# Nanobody Substitutions Against Ribosome-Binding Factor A

The target is ribosome-binding factor A from Ruthia magnifica subsp. Calyptogena magnifica.

Target sequence: MLEQTSYRVERISELIRRELTLLLKTTTKDPRLSGVMITDVLASRDLSSAKVFYTVTKEDRTVVEPILSKASGFFRSRLSKTLDLRHTPALGFIFDSASNTGARIEQLLSKL

Starting nanobody, numbered sequentially: EVQLVESGGGVVQPGGSLRLSCAASGFTFSDYLMSWVRQAPGKGPEWVSIISGDGSGALYADSVKGRFTISRDNSKNTLYLQMNSLRPEDTALYYCARTSRKINSDELTLPFGHSSQGTLVTVSS

All structures and binding outcomes here are computed, not measured.

## Mutant 1

Asp31Glu + Asp54Leu + His114Asn alters binder residues that, respectively, form a salt bridge with target Arg18 and graze target Lys25 and Leu112. How does it compare with the starting design, the first incumbent?

Result: Behind it in predicted binding. No reliable pose emerges, and no single substitution can be blamed.

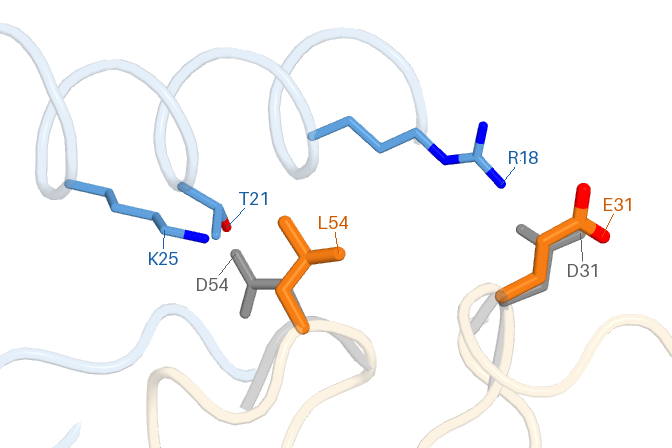
Asp54Leu and Asp31Glu are overlaid on the earlier pose near target Arg18, Thr21 and Lys25, with old side chains gray, new ones orange and target residues blue. Each close-up shows one of several predicted models, with close polar atoms joined by dashes; some don't hold up in repeat predictions, and the text doesn't count them.

## Mutant 2

Binder Arg101 has no steady partner, while Leu110 rests against target Leu112. With Arg101Gln + Leu110Phe, is binding tightened or loosened?

Result: Seemingly neither, as modelled. Gln101 hydrogen-bonds to target Glu14, Phe110 meets target Glu10, and binder Ile103 gains a backbone hydrogen bond to target Asp40. These gains may merely offset the lost hydrophobic contact. The incumbent stays.

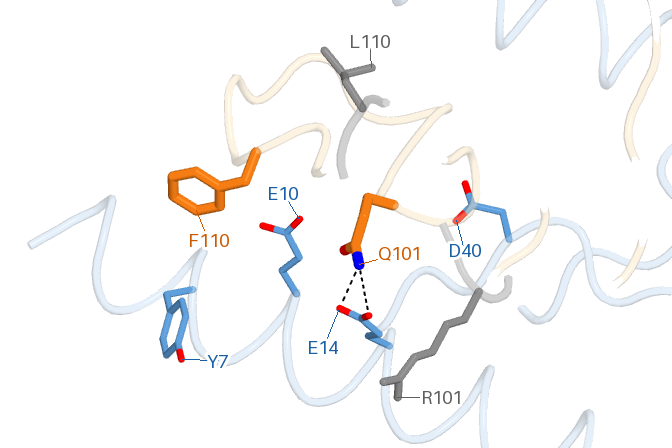
Arg101Gln + Leu110Phe appears near target Glu10, Glu14 and Asp40, with the old binder overlaid on the new pose.

## Mutant 3

Asp31Tyr replaces the acid paired with target Arg18. True or false: this mutant binds less tightly than the incumbent.

Result: False; predicted binding is roughly equal, and the incumbent stays. The pose is uncertain, but the tie suggests this salt bridge is dispensable here.

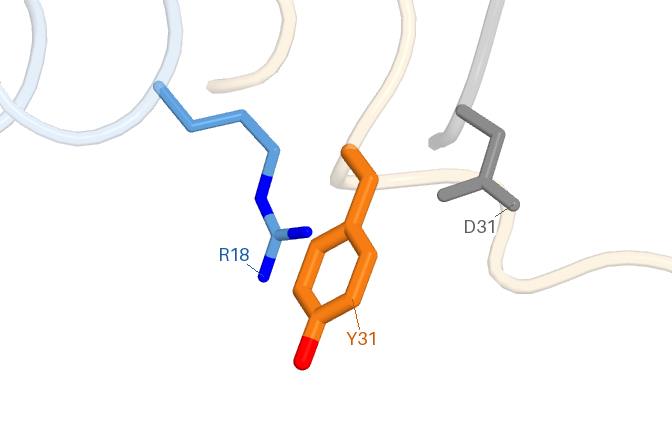
Asp31Tyr is shown beside target Arg18.

## Mutant 4

Asp54Ser + His114Leu changes residues lightly touching target Lys25 and Leu112, respectively. Is it expected to enhance or reduce affinity?

Result: It is expected to reduce it. The binder cannot be placed confidently. Losing an acid near lysine may matter, though either substitution could be responsible.

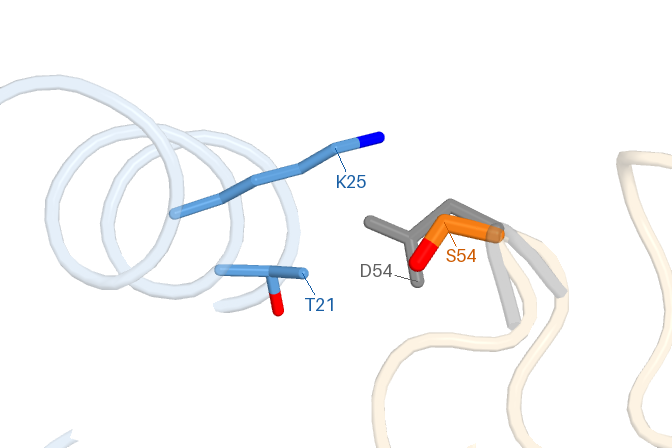
Asp54Ser is overlaid on the earlier pose near target Thr21 and Lys25.

## Mutant 5

Binder Leu59 nestles among target Met37, Thr55, Ala98 and Thr101. What does Leu59Thr do to the strength of the complex?

Result: It is predicted to weaken it. No dependable pose results; the shorter, more polar threonine probably covers this patch poorly.

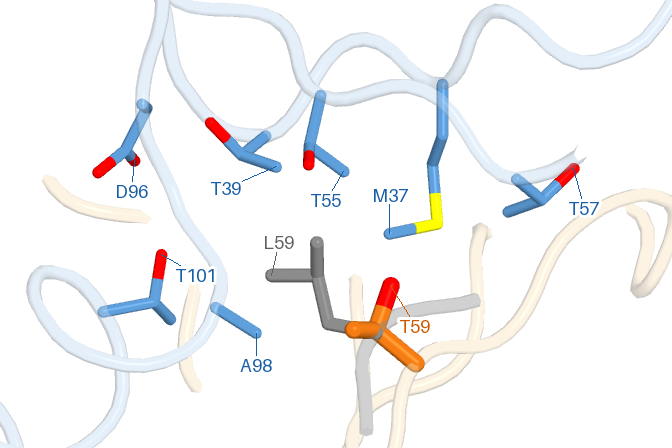
Leu59Thr is shown with target Met37, Thr55, Ala98 and Thr101.

## Mutant 6

Binder Ile50 just reaches target Thr101 and Ile105. Would Ile50Val be a step backward?

Result: Yes, computed binding worsens. The new contacts are uncertain, but valine is one carbon smaller and may fall short of the target.

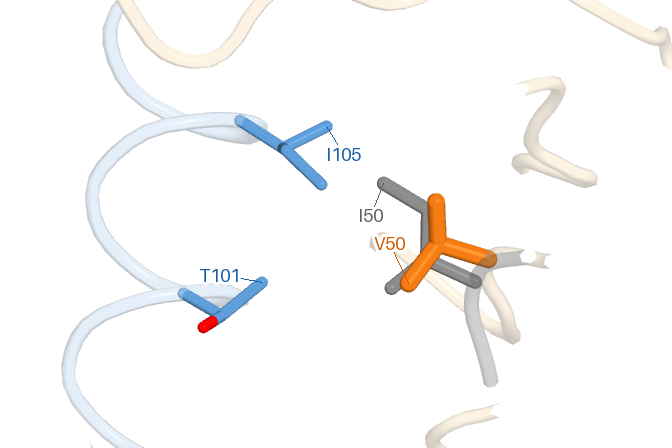
Ile50Val is shown with target Thr101 and Ile105.

## Mutant 7

Binder Asp31 pairs with target Arg18, and Gly57 skims target Met37. Binder Ile103 touches target Thr39 and Thr101 and makes a backbone hydrogen bond to Arg104. How does Asp31Ser + Gly57Ile + Ile103Pro stack up against the incumbent?

Result: Behind it in modelled binding, with no clear pose. Proline restricts the backbone and lacks an amide hydrogen, making it a plausible but unproven culprit.

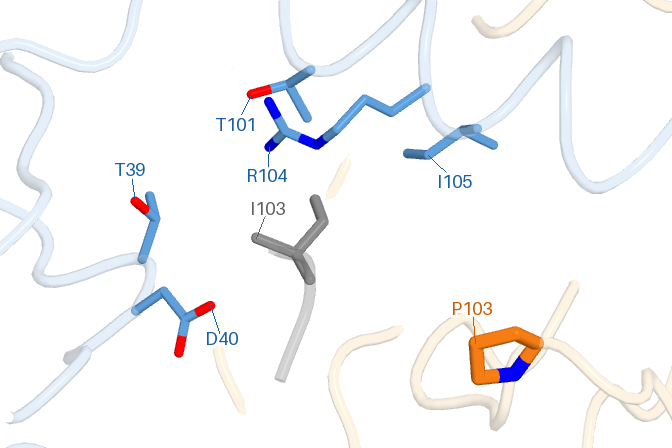
Ile103Pro is overlaid on the earlier pose near target Thr39, Thr101 and Arg104.

## Mutant 8

Binder Gly57 and Ala58 brush target Met37, the alanine also grazing Thr55 and Thr57; binder Arg101 lacks a stable contact. Does Gly57Phe + Ala58Leu + Arg101His tighten or loosen binding?

Result: It loosens it, by the look of the prediction. The pose is unresolved, although two bulkier neighbors might crowd the interface.

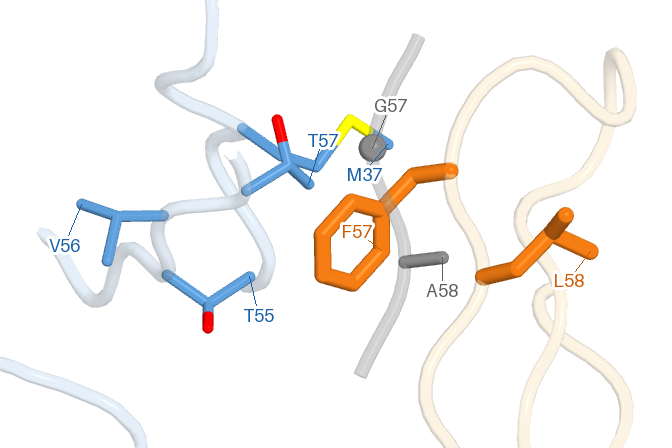
Gly57Phe and Ala58Leu are shown near target Met37, Thr55 and Thr57.

## Mutant 9

Gly53Asp adds an acid where the binder makes no consistent contact. True or false: this mutant binds less tightly than the incumbent.

Result: False; it is predicted to bind more tightly and becomes the incumbent. Asp53 forms a salt bridge with target Arg17, and this pairing of opposite charges likely explains the gain.

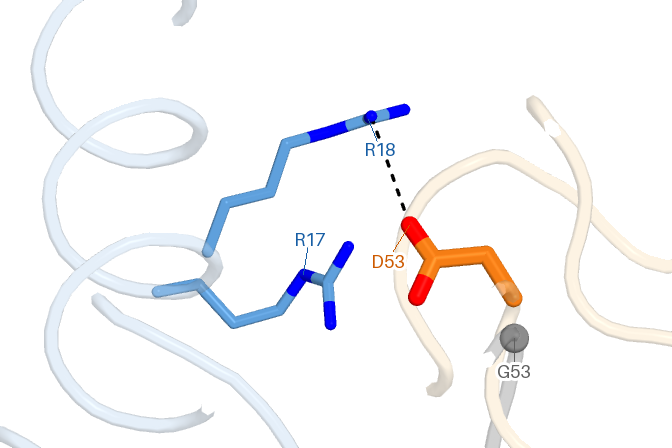
Gly53Asp is shown with target Arg17 and Arg18.

## Mutant 10

Binder Arg101 now touches target Glu14 but lies near the like-charged target Arg18. Binder Leu108 contacts target Leu108 and Leu109, while binder Phe112 has no regular partner. Should Arg101Lys + Leu108Gly + Phe112Ile enhance or reduce affinity?

Result: It is expected to enhance it greatly, and becomes the incumbent. In a shifted pose, Lys101 lies against target Glu10 and Glu14, forms a salt bridge with Asp40 and hydrogen-bonds to the Val41 backbone. Binder Ile112 meets target Leu109, while binder Gly108 and Leu110 disengage.

Binder Leu33 gains packing against target Arg17 and Thr39, and binder Asp31 a backbone hydrogen bond to that arginine. Lysine's fit among the acids probably helps, but its contribution is not isolated.

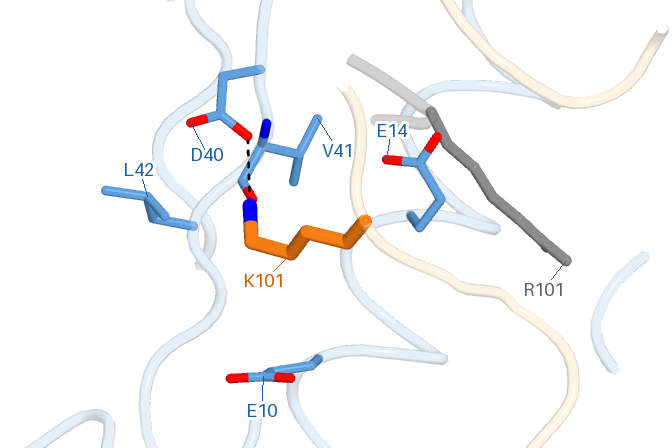
Arg101Lys appears near target Glu10, Glu14, Asp40 and Val41, with the old binder overlaid on the new pose.

## Mutant 11

Leu33Gly removes the side chain lying against target Arg17 and Thr39. What does this do to the complex?

Result: It weakens it sharply in the prediction, leaving no trustworthy pose. Glycine probably opens a gap where leucine fitted.

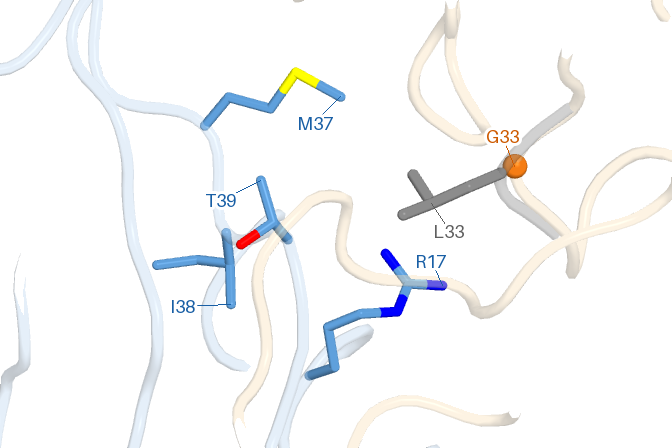
Leu33Gly is overlaid on the earlier pose near target Arg17 and Thr39.

## Mutant 12

Binder Leu110 has no lasting contact, and Ile112 touches target Leu109. Would Leu110Tyr + Ile112Phe be a step backward?

Result: No, it is a predicted step forward and the new incumbent. Tyr110 packs against target Leu108, the restored Phe112 makes no steady contact, and binder Ile103 gains a backbone hydrogen bond to target Tyr7. These additions may outweigh the lost isoleucine contact.

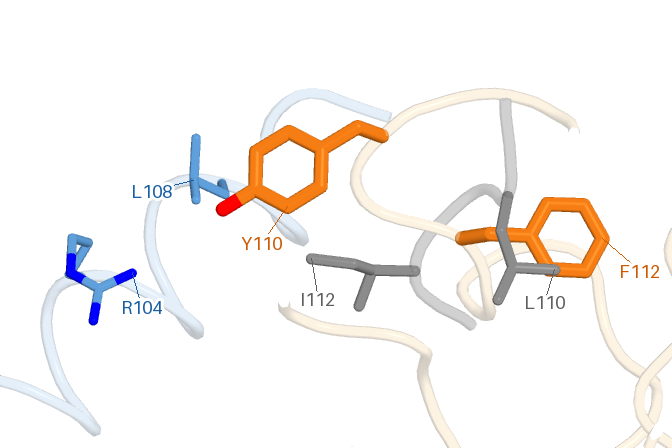
Leu110Tyr + Ile112Phe appears near target Arg104 and Leu108, with the old binder overlaid on the new pose.

## Mutant 13

Binder Ile50 sits against target Met37 and Thr101, and binder Asp53 pairs with target Arg17. How does Ile50Ser + Asp53Ser compare with the incumbent?

Result: Far behind in predicted binding, without a settled pose. The serines presumably sacrifice both hydrophobic packing and charge pairing.

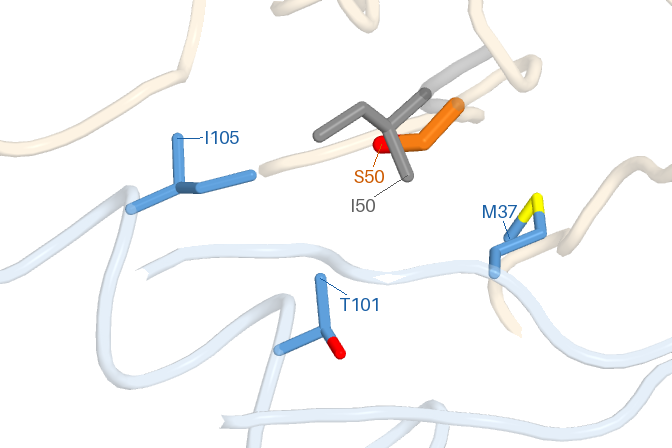
Ile50Ser is shown with target Met37, Thr101 and Ile105.

## Mutant 14

Binder Leu33 and Asp53 both engage target Arg17, the leucine also touching Thr39. With Leu33Tyr + Asp53Lys, is binding tightened or loosened?

Result: Greatly loosened, judging by the model. The pose shifts: Tyr33 hydrogen-bonds to target Asp40 and the Thr39 backbone, while Lys53 only grazes target Glu14. Binder Asp54 and Ser56 engage target Arg17, but Asp54 also nears the like-charged Glu14. Binder Asp31 loses backbone hydrogen bonds to target Arg17 and Arg18. The new bonds apparently cannot offset the disruption.

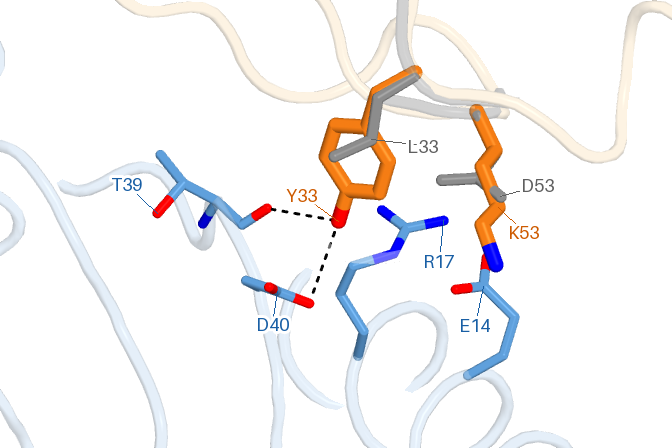
Leu33Tyr + Asp53Lys appears near target Glu14, Arg17, Thr39 and Asp40, with the old binder overlaid on the new pose.

## Mutant 15

Binder Leu33 contacts target Arg17 and Thr39; binder Ser100 skims target Glu14 and Arg17. True or false: Leu33Lys + Ser100Arg binds less tightly than the incumbent.

Result: True, predicted binding is far weaker. No pose is convincing, but both new positive charges could repel target Arg17.

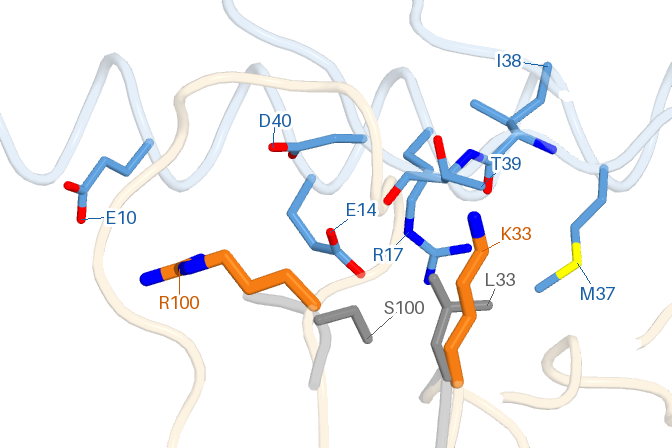
Leu33Lys + Ser100Arg is overlaid on the earlier pose near target Glu14, Arg17 and Thr39.

## Mutant 16

In the binder, Ser56 lacks a steady partner, Ser100 brushes target Glu14 and Arg17, and Ser105 makes a backbone hydrogen bond to target Tyr7. Is Ser56Arg + Ser100Lys + Ser105Asn likely to enhance or reduce affinity?

Result: A large reduction is expected, and the pose is undetermined. Positive charge at position 100 is again suspect, though not tested alone.

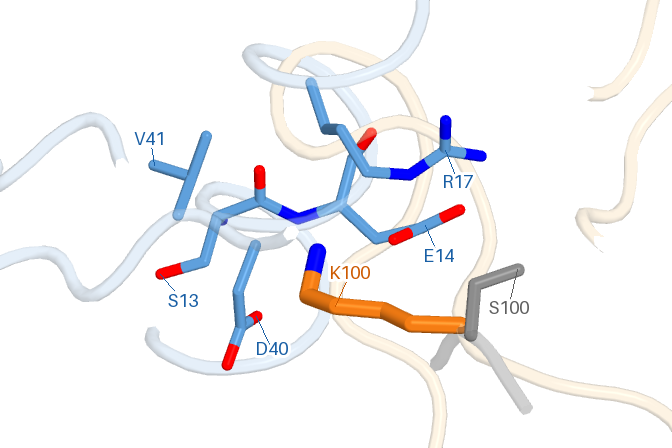
Ser100Lys is overlaid on the earlier pose near target Glu14, Arg17 and Asp40.

## Mutant 17

Binder Asp54 now forms a salt bridge with target Lys25. What does Asp54His do to the strength of the complex?

Result: It weakens it greatly, as computed. His54 still touches the lysine, but the bridge is gone, and binder Pro111 loses contact with target Leu109. Packing alone seems a poor substitute for negative charge.

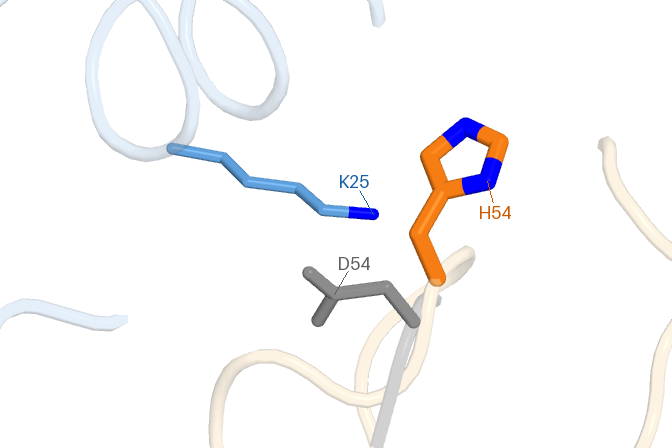
Asp54His is shown beside target Lys25.

## Mutant 18

Binder Lys101 lies against target Glu10 and Glu14 and pairs with Asp40. Would Lys101Ile be a step backward?

Result: Yes, predicted binding worsens severely. Ile101 touches target Arg17 instead, binder Leu33 loses that arginine, and binder Ile103 loses target Tyr7 and Arg11. Binder Lys102 and Phe112 gain contacts with target Glu10 and Ile105, respectively, but these apparently cannot replace lysine's charge pairing.

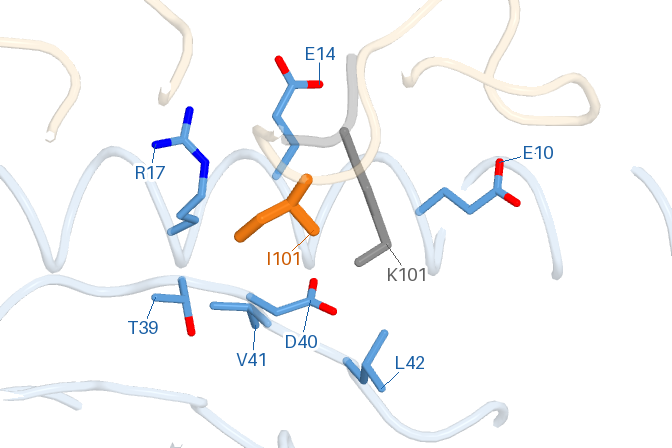
Lys101Ile is shown with target Glu10, Glu14, Arg17 and Asp40.

## The best design

Mutant 12 is best overall, with predicted binding far ahead of the start and a confidently modelled interface. It carries Gly53Asp + Arg101Lys + Leu108Gly + Leu110Tyr.

Final sequence: EVQLVESGGGVVQPGGSLRLSCAASGFTFSDYLMSWVRQAPGKGPEWVSIISDDGSGALYADSVKGRFTISRDNSKNTLYLQMNSLRPEDTALYYCARTSKKINSDEGTYPFGHSSQGTLVTVSS

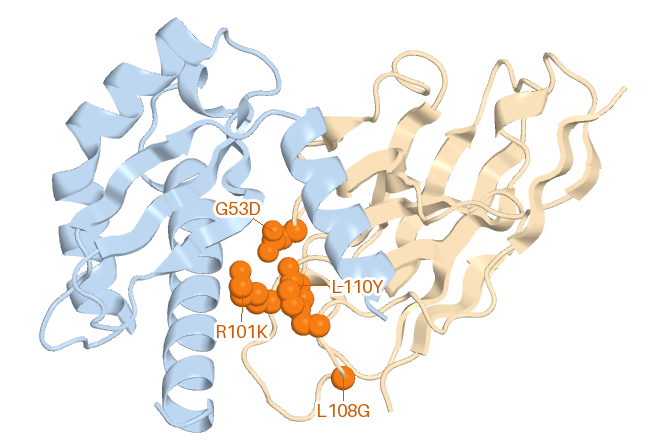
The final complex shows the target in pale blue and the binder in pale orange, with side chains that differ from the start as orange spheres.

## What this target wants

The predictions favor matched charges: acids at binder positions 53 and 54 for target Arg17 and Lys25, and lysine at 101 for target Glu10, Glu14 and Asp40. Binder Asp31 pairs with target Arg18, but appears replaceable in the starting design.

They also favor substantial aliphatic side chains at binder positions 33, 50 and 59, around target Met37, Thr39 and Thr101. Binder Val37, Pro45, Trp47, Tyr110 and Pro111 supply nonpolar surface along the target helix from Ala98 to Leu109, while binder Ile103 and Ser105 make backbone hydrogen bonds to target Tyr7; none of these is tested alone.

The predictions argue against shrinking positions 33, 50 or 59 and against removing the charges at 53, 54 or 101. More tentatively, since the evidence comes from combined substitutions, they disfavor proline at 103 and new positive charges near target Arg17.